The target is a cation efflux protein cytoplasmic domain-containing protein from Bacillota.

Target sequence: MDPIITDDEEVNRLKKMTEEIVTNIDQRFTIHDFRIVKGETHTNLIFDVVVPAELDVPATKLIHRIEKAIKAEDPNYYPVITVDKNYVSTCINETI

Starting nanobody sequence: QVQLVESGGGLVQAGGSLRLSCAASRRTGRIFGMAWFRQAPGKEREFVAKIKLLLGKTTYGDSVKGRFTISRDNAEYLVYLQMDSLKPEDTAVYYCAAATHPDSGVEEEDFDYWGQGTQVTVSS

The structures and binding effects described here, however plausible, are computed predictions rather than measurements.

## Mutant 1: F32G/L54H/K57S

These edits remove an aromatic ring from the binder's CDR1 loop, and a hydrophobic side chain and a positive charge from CDR2. The starting nanobody has no reliable placement on the target, so the old residues have no assignable contacts. The mutant is expected to be a weaker binder, and its placement is also uncertain.

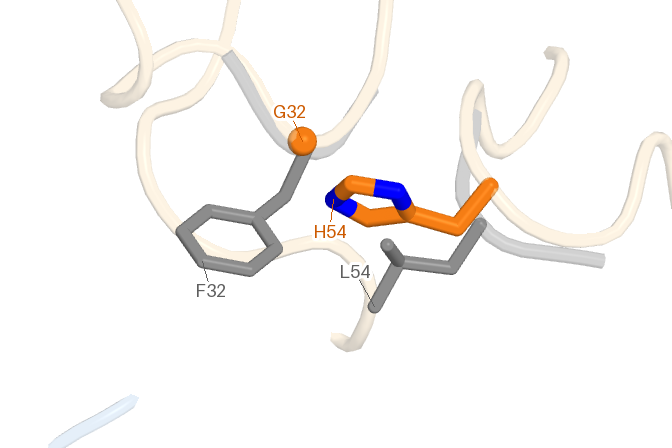
Binder edits L54H and F32G, old side chains gray and new ones orange, with the old binder laid onto the new pose; target residues, blue elsewhere, are too distant to draw. Each close-up shows one of several predicted models, with close polar atoms joined by dashes; only those that persist from model to model count as bonds in the text.

## Mutant 2: H101L

In the binder's CDR3, His101, whose partners are unknown, becomes a nonpolar leucine. This edit is predicted to diminish binding, but no dependable structure shows why.

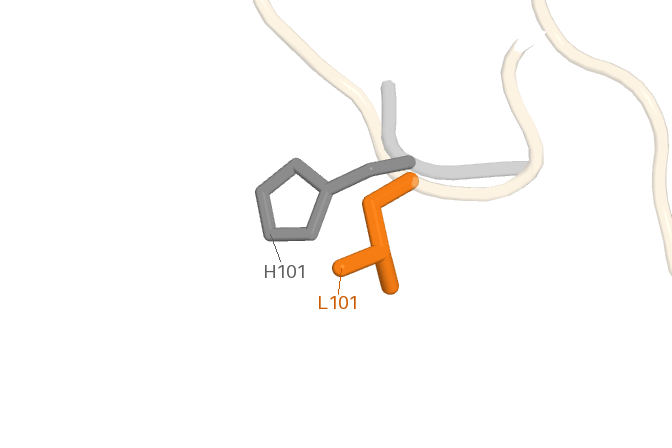
H101L, with the old binder laid onto the new pose and no target residue near enough to draw.

## Mutant 3: L54T

The binder's Leu54, likewise without defined contacts, gives way to the smaller, more polar threonine. A weaker binder is expected, again with no trustworthy interface to interpret.

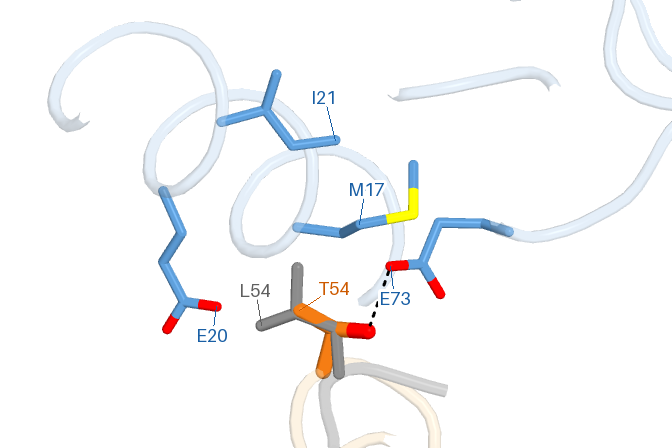
L54T with target Met17, Glu20, Ile21 and Glu73.

## Mutant 4: R30G/F32H/K57L

The binder loses two positive charges and trades Phe32 for histidine, all at positions with no established partners. The combination is predicted to diminish binding, and the complex remains ill defined.

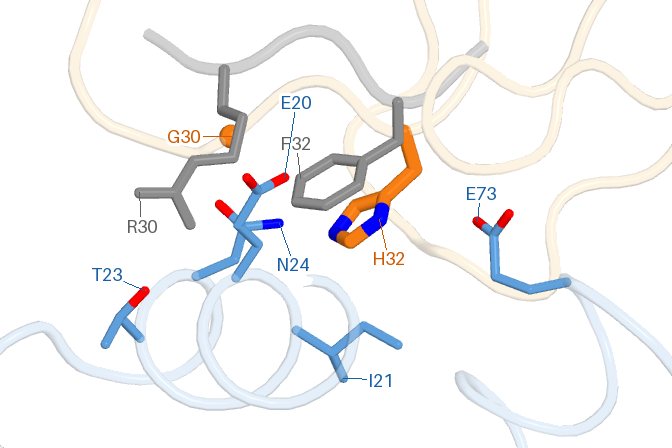
F32H and R30G with target Glu20, Ile21, Thr23, Asn24 and Glu73.

## Mutant 5: R30L/F32T/P102L/D103E

Four binder residues with undetermined contacts change across CDR1 and CDR3. The result is expected to be a weaker binder, for reasons its uncertain placement cannot reveal. The starting sequence remains the working design.

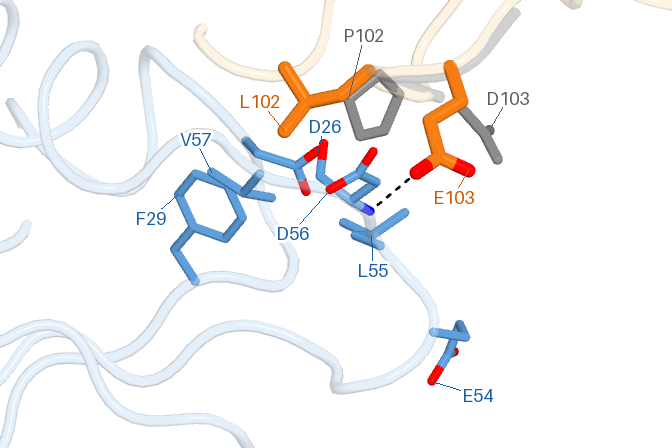
P102L and D103E near target Asp26, Phe29 and Glu54 to Val57, with the old binder laid onto the new pose.

## Mutant 6: G33D/L54W/T100I

One residue grows in each binder loop; none of the three has known contacts beforehand. The edits are predicted to boost binding greatly, and this becomes the working design.

A defined interface now appears. Binder Trp54 lies against the target's helical residues Arg13, Lys16, Met17 and Glu20, with a backbone hydrogen bond to Arg13. Its broad ring plausibly suits the methionine and the hydrocarbon stems of the charged residues. Binder Ile100 makes a backbone hydrogen bond to target Asn24, while Asp33 sits near the like charge of target Glu73, a possible cost. This mutant alone cannot apportion the credit.

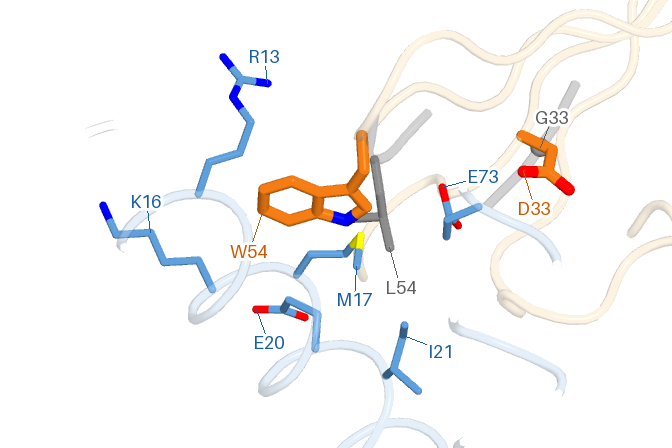
L54W and G33D with target Arg13, Lys16, Met17, Glu20, Ile21 and Glu73.

## Mutant 7: R30Y

Tyrosine replaces binder Arg30, which only grazes target Glu20. A much weaker binder is expected, and the defined placement disappears. Lost attraction to the glutamate may contribute, though so marginal a contact hardly explains the size of the effect.

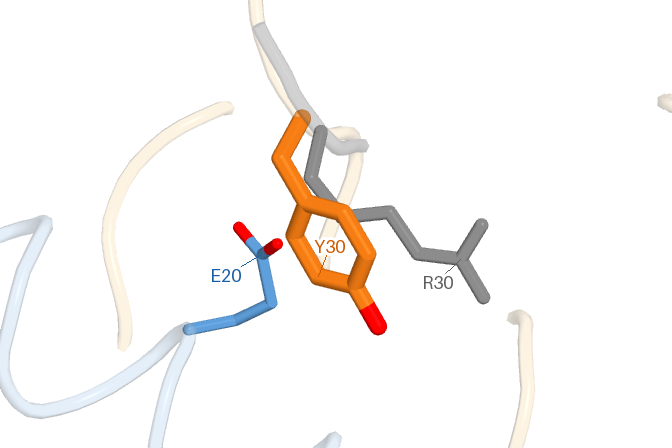
R30Y laid onto the working design's pose, beside target Glu20.

## Mutant 8: W54L

Binder Trp54, which covers target Arg13, Lys16, Met17 and Glu20, reverts to leucine. This is predicted to diminish binding sharply, isolating the tryptophan's importance.

Leucine touches target Met17, Glu20 and Glu73 but not Arg13 or Lys16, probably because it is too small to span the patch. Binder Phe32 gains contact with target Asn24, but Ile100 loses its hydrogen bond there, and binder Leu55 leaves target Glu73.

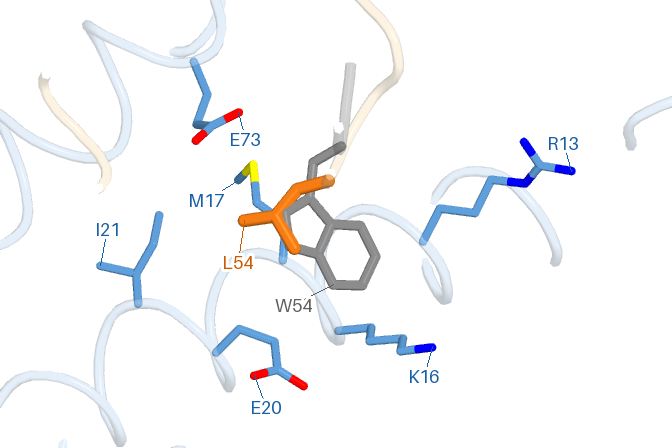
W54L with target Arg13, Lys16, Met17, Glu20, Ile21 and Glu73.

## Mutant 9: F32R/L55I/I100F/D103T

Before these edits, binder Phe32 rests on target Glu20 and Ile21, and Leu55 on target Leu14, Met17, Glu73 and Tyr77. Ile100 bonds to target Asn24, and Asp103 forms a salt bridge with target Lys68. The mutant is expected to be a far weaker binder and has no reliable placement. Lost packing and the missing charge pair are both possible causes.

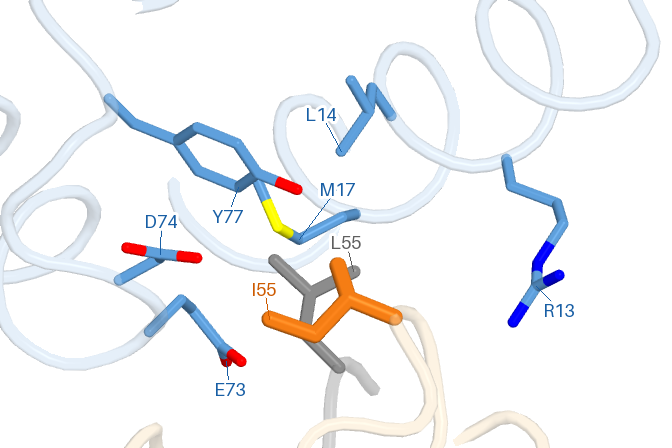
L55I with target Arg13, Leu14, Met17, Glu73, Asp74 and Tyr77.

## Mutant 10: W54F

Phenylalanine offers a smaller ring in place of binder Trp54, on the target patch from Arg13 to Glu20. The substitution is predicted to diminish binding greatly. The backbone hydrogen bond and most contacts survive, and binder Arg30 gains packing with target Glu20, but packing against Arg13 goes. These modest changes only partly explain the loss; tryptophan's larger surface probably matters.

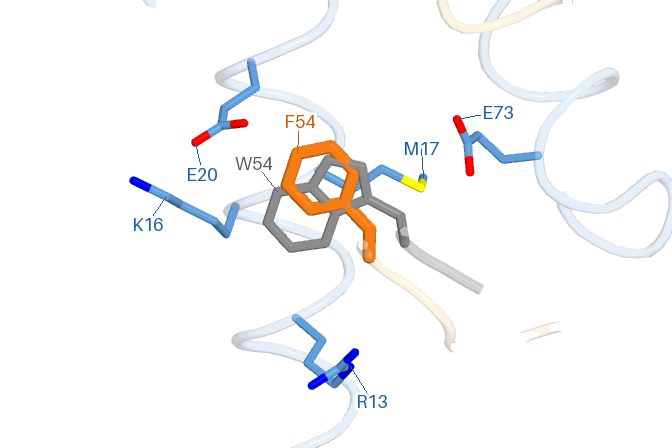
W54F with target Arg13, Lys16, Met17, Glu20 and Glu73.

## Mutant 11: K57R

Binder Lys57, which skims target Lys71, Ala72, Glu73 and Pro75, becomes arginine. The mutant is expected to be a stronger binder and takes over as the working design. Arg57 hydrogen-bonds to the backbone of target Ala72 and leans on Pro75. Since charge is unchanged, the likely advantage is the reach and additional hydrogen bond donors of the guanidinium group.

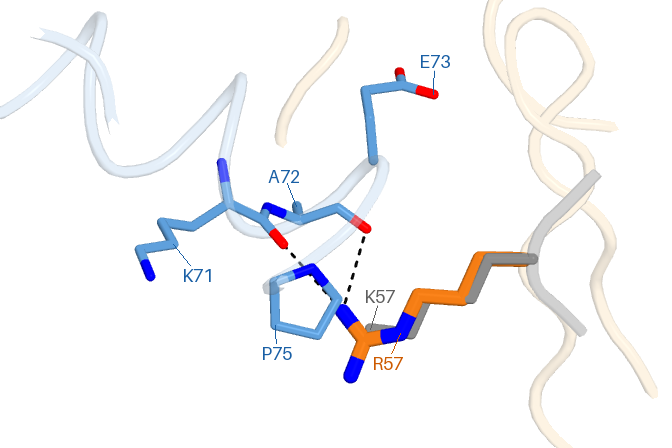
K57R with target Lys71, Ala72, Glu73 and Pro75.

## Mutant 12: F32Y/K52H/R57S/I100F

These edits affect binder Phe32, against target Glu20, Ile21 and Asn24; Lys52, salt-bridged to target Glu73; and Arg57 and Ile100, bonded to target Ala72 and Asn24 respectively. Together they are predicted to diminish binding severely. No dependable complex remains, perhaps because histidine and serine cannot reach as the long basic side chains do.

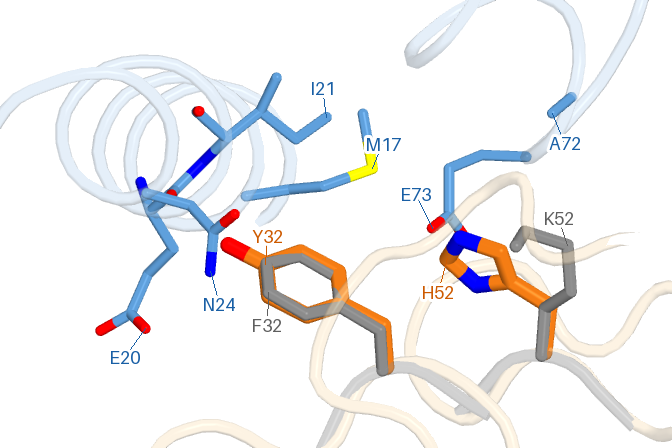
F32Y and K52H laid onto the working design's pose, with target Met17, Glu20, Ile21, Asn24, Ala72 and Glu73.

## Mutant 13: K52L/L55F/I100T/H101S

Here the binder changes Lys52, the partner of target Glu73; Leu55, beside target Met17 and Tyr77; and Ile100 and His101, both hydrogen-bonded to target Asn24. A much weaker binder is expected, with no settled placement. Removing the salt bridge is again a candidate cause, but the four effects cannot be separated.

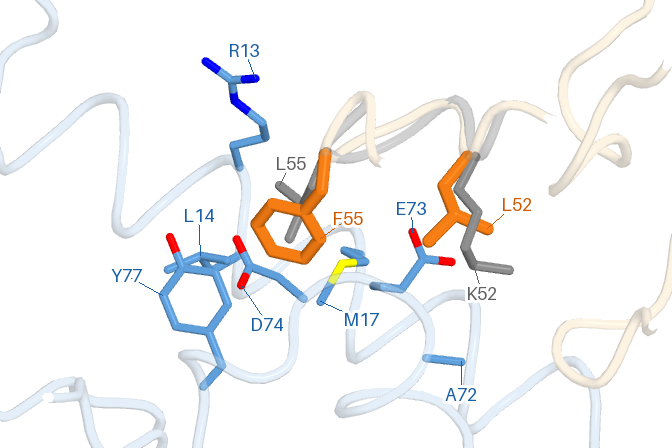
L55F and K52L laid onto the working design's pose, with target residues including Leu14, Met17, Glu73 and Tyr77.

## Mutant 14: F32W/L55N/H101L/S104D

Binder Phe32 touches target Glu20, Ile21 and Asn24, and Leu55 touches target Leu14, Met17, Glu73 and Tyr77. His101 bonds to target Asn24, while Ser104 has no consistent partner. Replacing all four is predicted to boost binding, and the edits enter the working design.

Trp32 spreads over target Met17, Glu20, Ile21 and Glu73, and Leu101 meets target Ile21, Ile25 and Arg65. Asp104 touches target Ala72, and both Asn55 and Arg57 hydrogen-bond to the backbone of target Glu73. Binder Arg30 gains a backbone hydrogen bond to target Asn24 but approaches the like-charged Lys16. Binder Lys52, Trp54 and Arg57 each give up some packing.

Better coverage of the hydrophobic surface around target Ile21 may drive the gain. H101L alone is unfavorable in the starting nanobody, so any benefit from it depends on context.

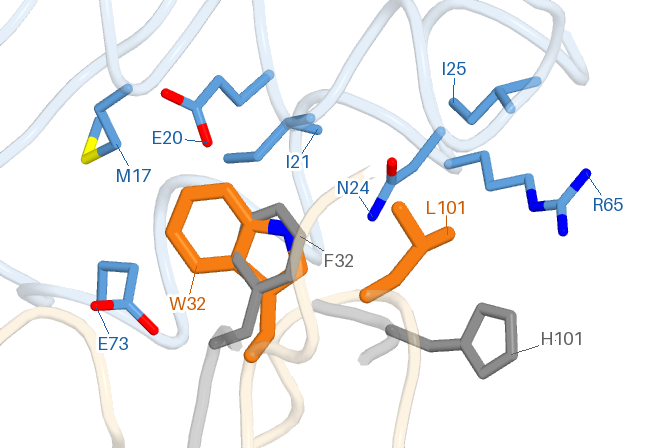
F32W and H101L with target Met17, Glu20, Ile21, Asn24, Ile25, Arg65 and Glu73.

## Mutant 15: R57G

Glycine removes the side chain of binder Arg57, now bonded to the backbone of target Glu73. This is expected to give a far weaker binder, and its position becomes uncertain. The lost bond and a more flexible loop are plausible reasons.

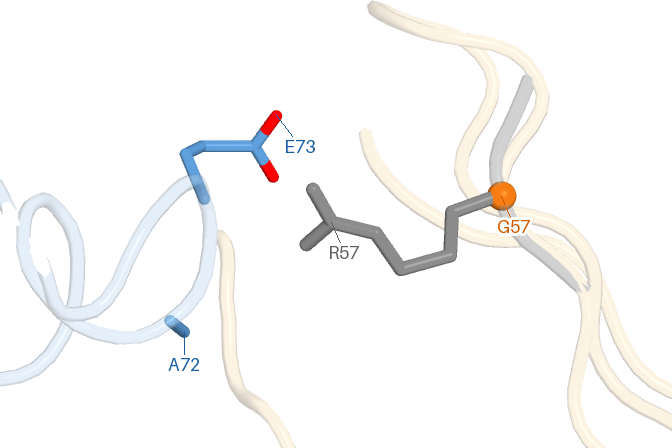
R57G laid onto the working design's pose, with target Ala72 and Glu73.

## Mutant 16: W32F/K52Y/W54F/N55L

Both binder tryptophans on target Met17 shrink, while Lys52 and Asn55, polar partners of target Glu73, are replaced. The set is predicted to diminish binding markedly.

Phe54 keeps the tryptophan's packing partners, but Phe32 loses target Met17 and Glu73, and Leu101 loses target Arg65. Tyr52 and Leu55 touch target Glu73 without the salt bridge or hydrogen bond, suggesting that packing is a poor substitute for polar pairing there.

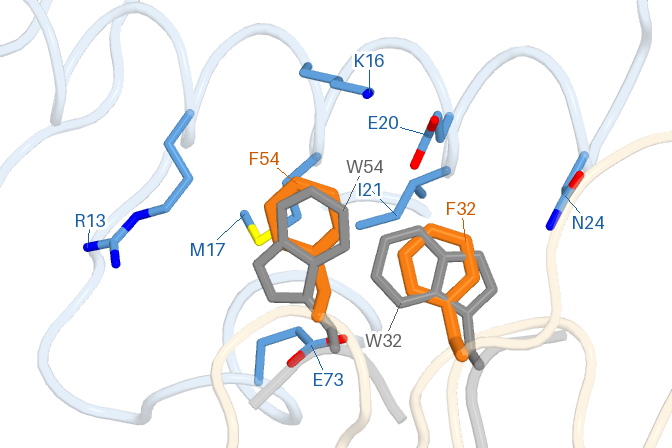
W32F and W54F with target Arg13, Lys16, Met17, Glu20, Ile21, Asn24 and Glu73.

## Mutant 17: R30D/D103Y/D104I

Binder Arg30 and Asp103 form salt bridges with target Glu20 and Lys68 respectively, and Asp104 touches target Ala72. With all three replaced, a much weaker binder is expected. No reliable complex emerges, possibly because both bridges vanish and Asp30 would face another acid.

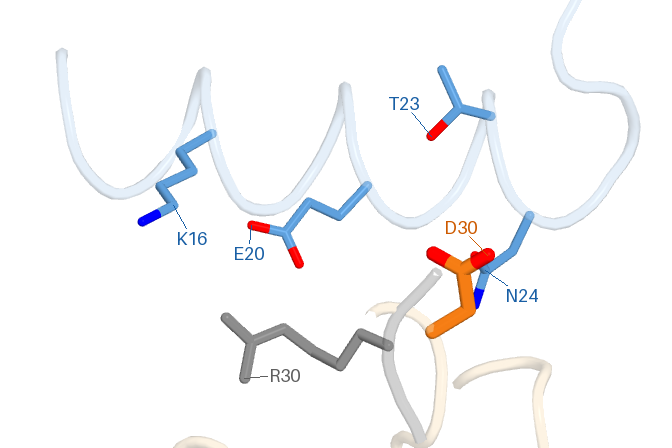
R30D laid onto the working design's pose, with target Lys16, Glu20, Thr23 and Asn24.

## Mutant 18: N55H

Histidine replaces binder Asn55, which bonds to the backbone of target Glu73. Predicted binding is essentially unchanged, so the working design keeps asparagine. His55 preserves that bond and adds another hydrogen bond and packing with Glu73, showing that extra contacts need not bring a net gain.

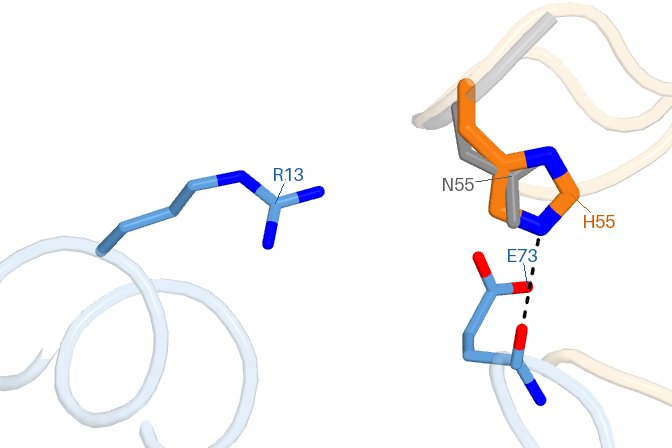
N55H with target Arg13 and Glu73.

## Mutant 19: W32S/P102M/D104Y

Binder Trp32 covers target Met17, Glu20, Ile21 and Glu73; Pro102 fits against target Ile21, Ala69 and Glu73; and Asp104 meets target Ala72. Changing them is predicted to diminish binding greatly, leaving no clear placement. Lost aromatic surface, a looser CDR3 or crowding by tyrosine could each contribute.

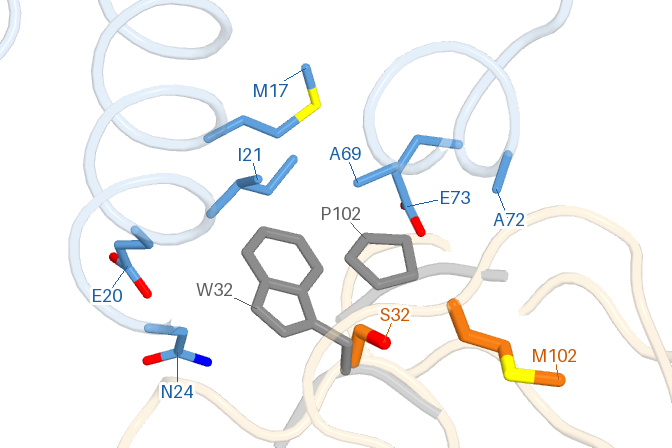
W32S and P102M laid onto the working design's pose, with target residues including Met17, Ile21, Ala69 and Glu73.

## The final design

The best design is mutant 14, carrying F32W/G33D/L54W/L55N/K57R/T100I/H101L/S104D. It is expected to be a far stronger binder than the starting nanobody, and its interface is modelled with confidence.

Final sequence: QVQLVESGGGLVQAGGSLRLSCAASRRTGRIWDMAWFRQAPGKEREFVAKIKLWNGRTTYGDSVKGRFTISRDNAEYLVYLQMDSLKPEDTAVYYCAAAILPDDGVEEEDFDYWGQGTQVTVSS

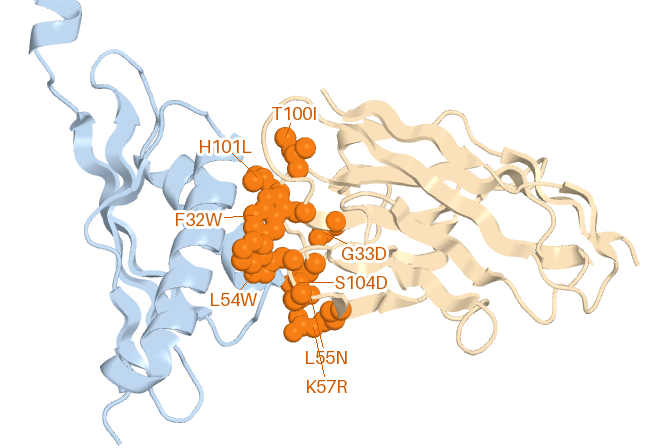
The final complex, with the target pale blue, the binder pale orange and side chains that differ from the start as orange spheres.

The predictions favor broad nonpolar side chains against the target's helices. The clearest case is binder Trp54, over target Arg13, Lys16 and Met17. Binder Trp32, Leu101 and Pro102 surround target Ile21, although their support comes from combined edits.

Around this core, they favor polar partners. Binder Arg57, better than lysine or glycine, reaches the target backbone at Glu73, as does asparagine or histidine at position 55. Binder Arg30, Lys52 and Asp103 complement target Glu20, Glu73 and Lys68 respectively, and Ile100 makes a backbone hydrogen bond to target Asn24.

On the binder, the predictions argue against shrinking Trp54, stripping Arg57 or placing tyrosine at position 30 and, less directly, against trading the salt bridges for uncharged bulk.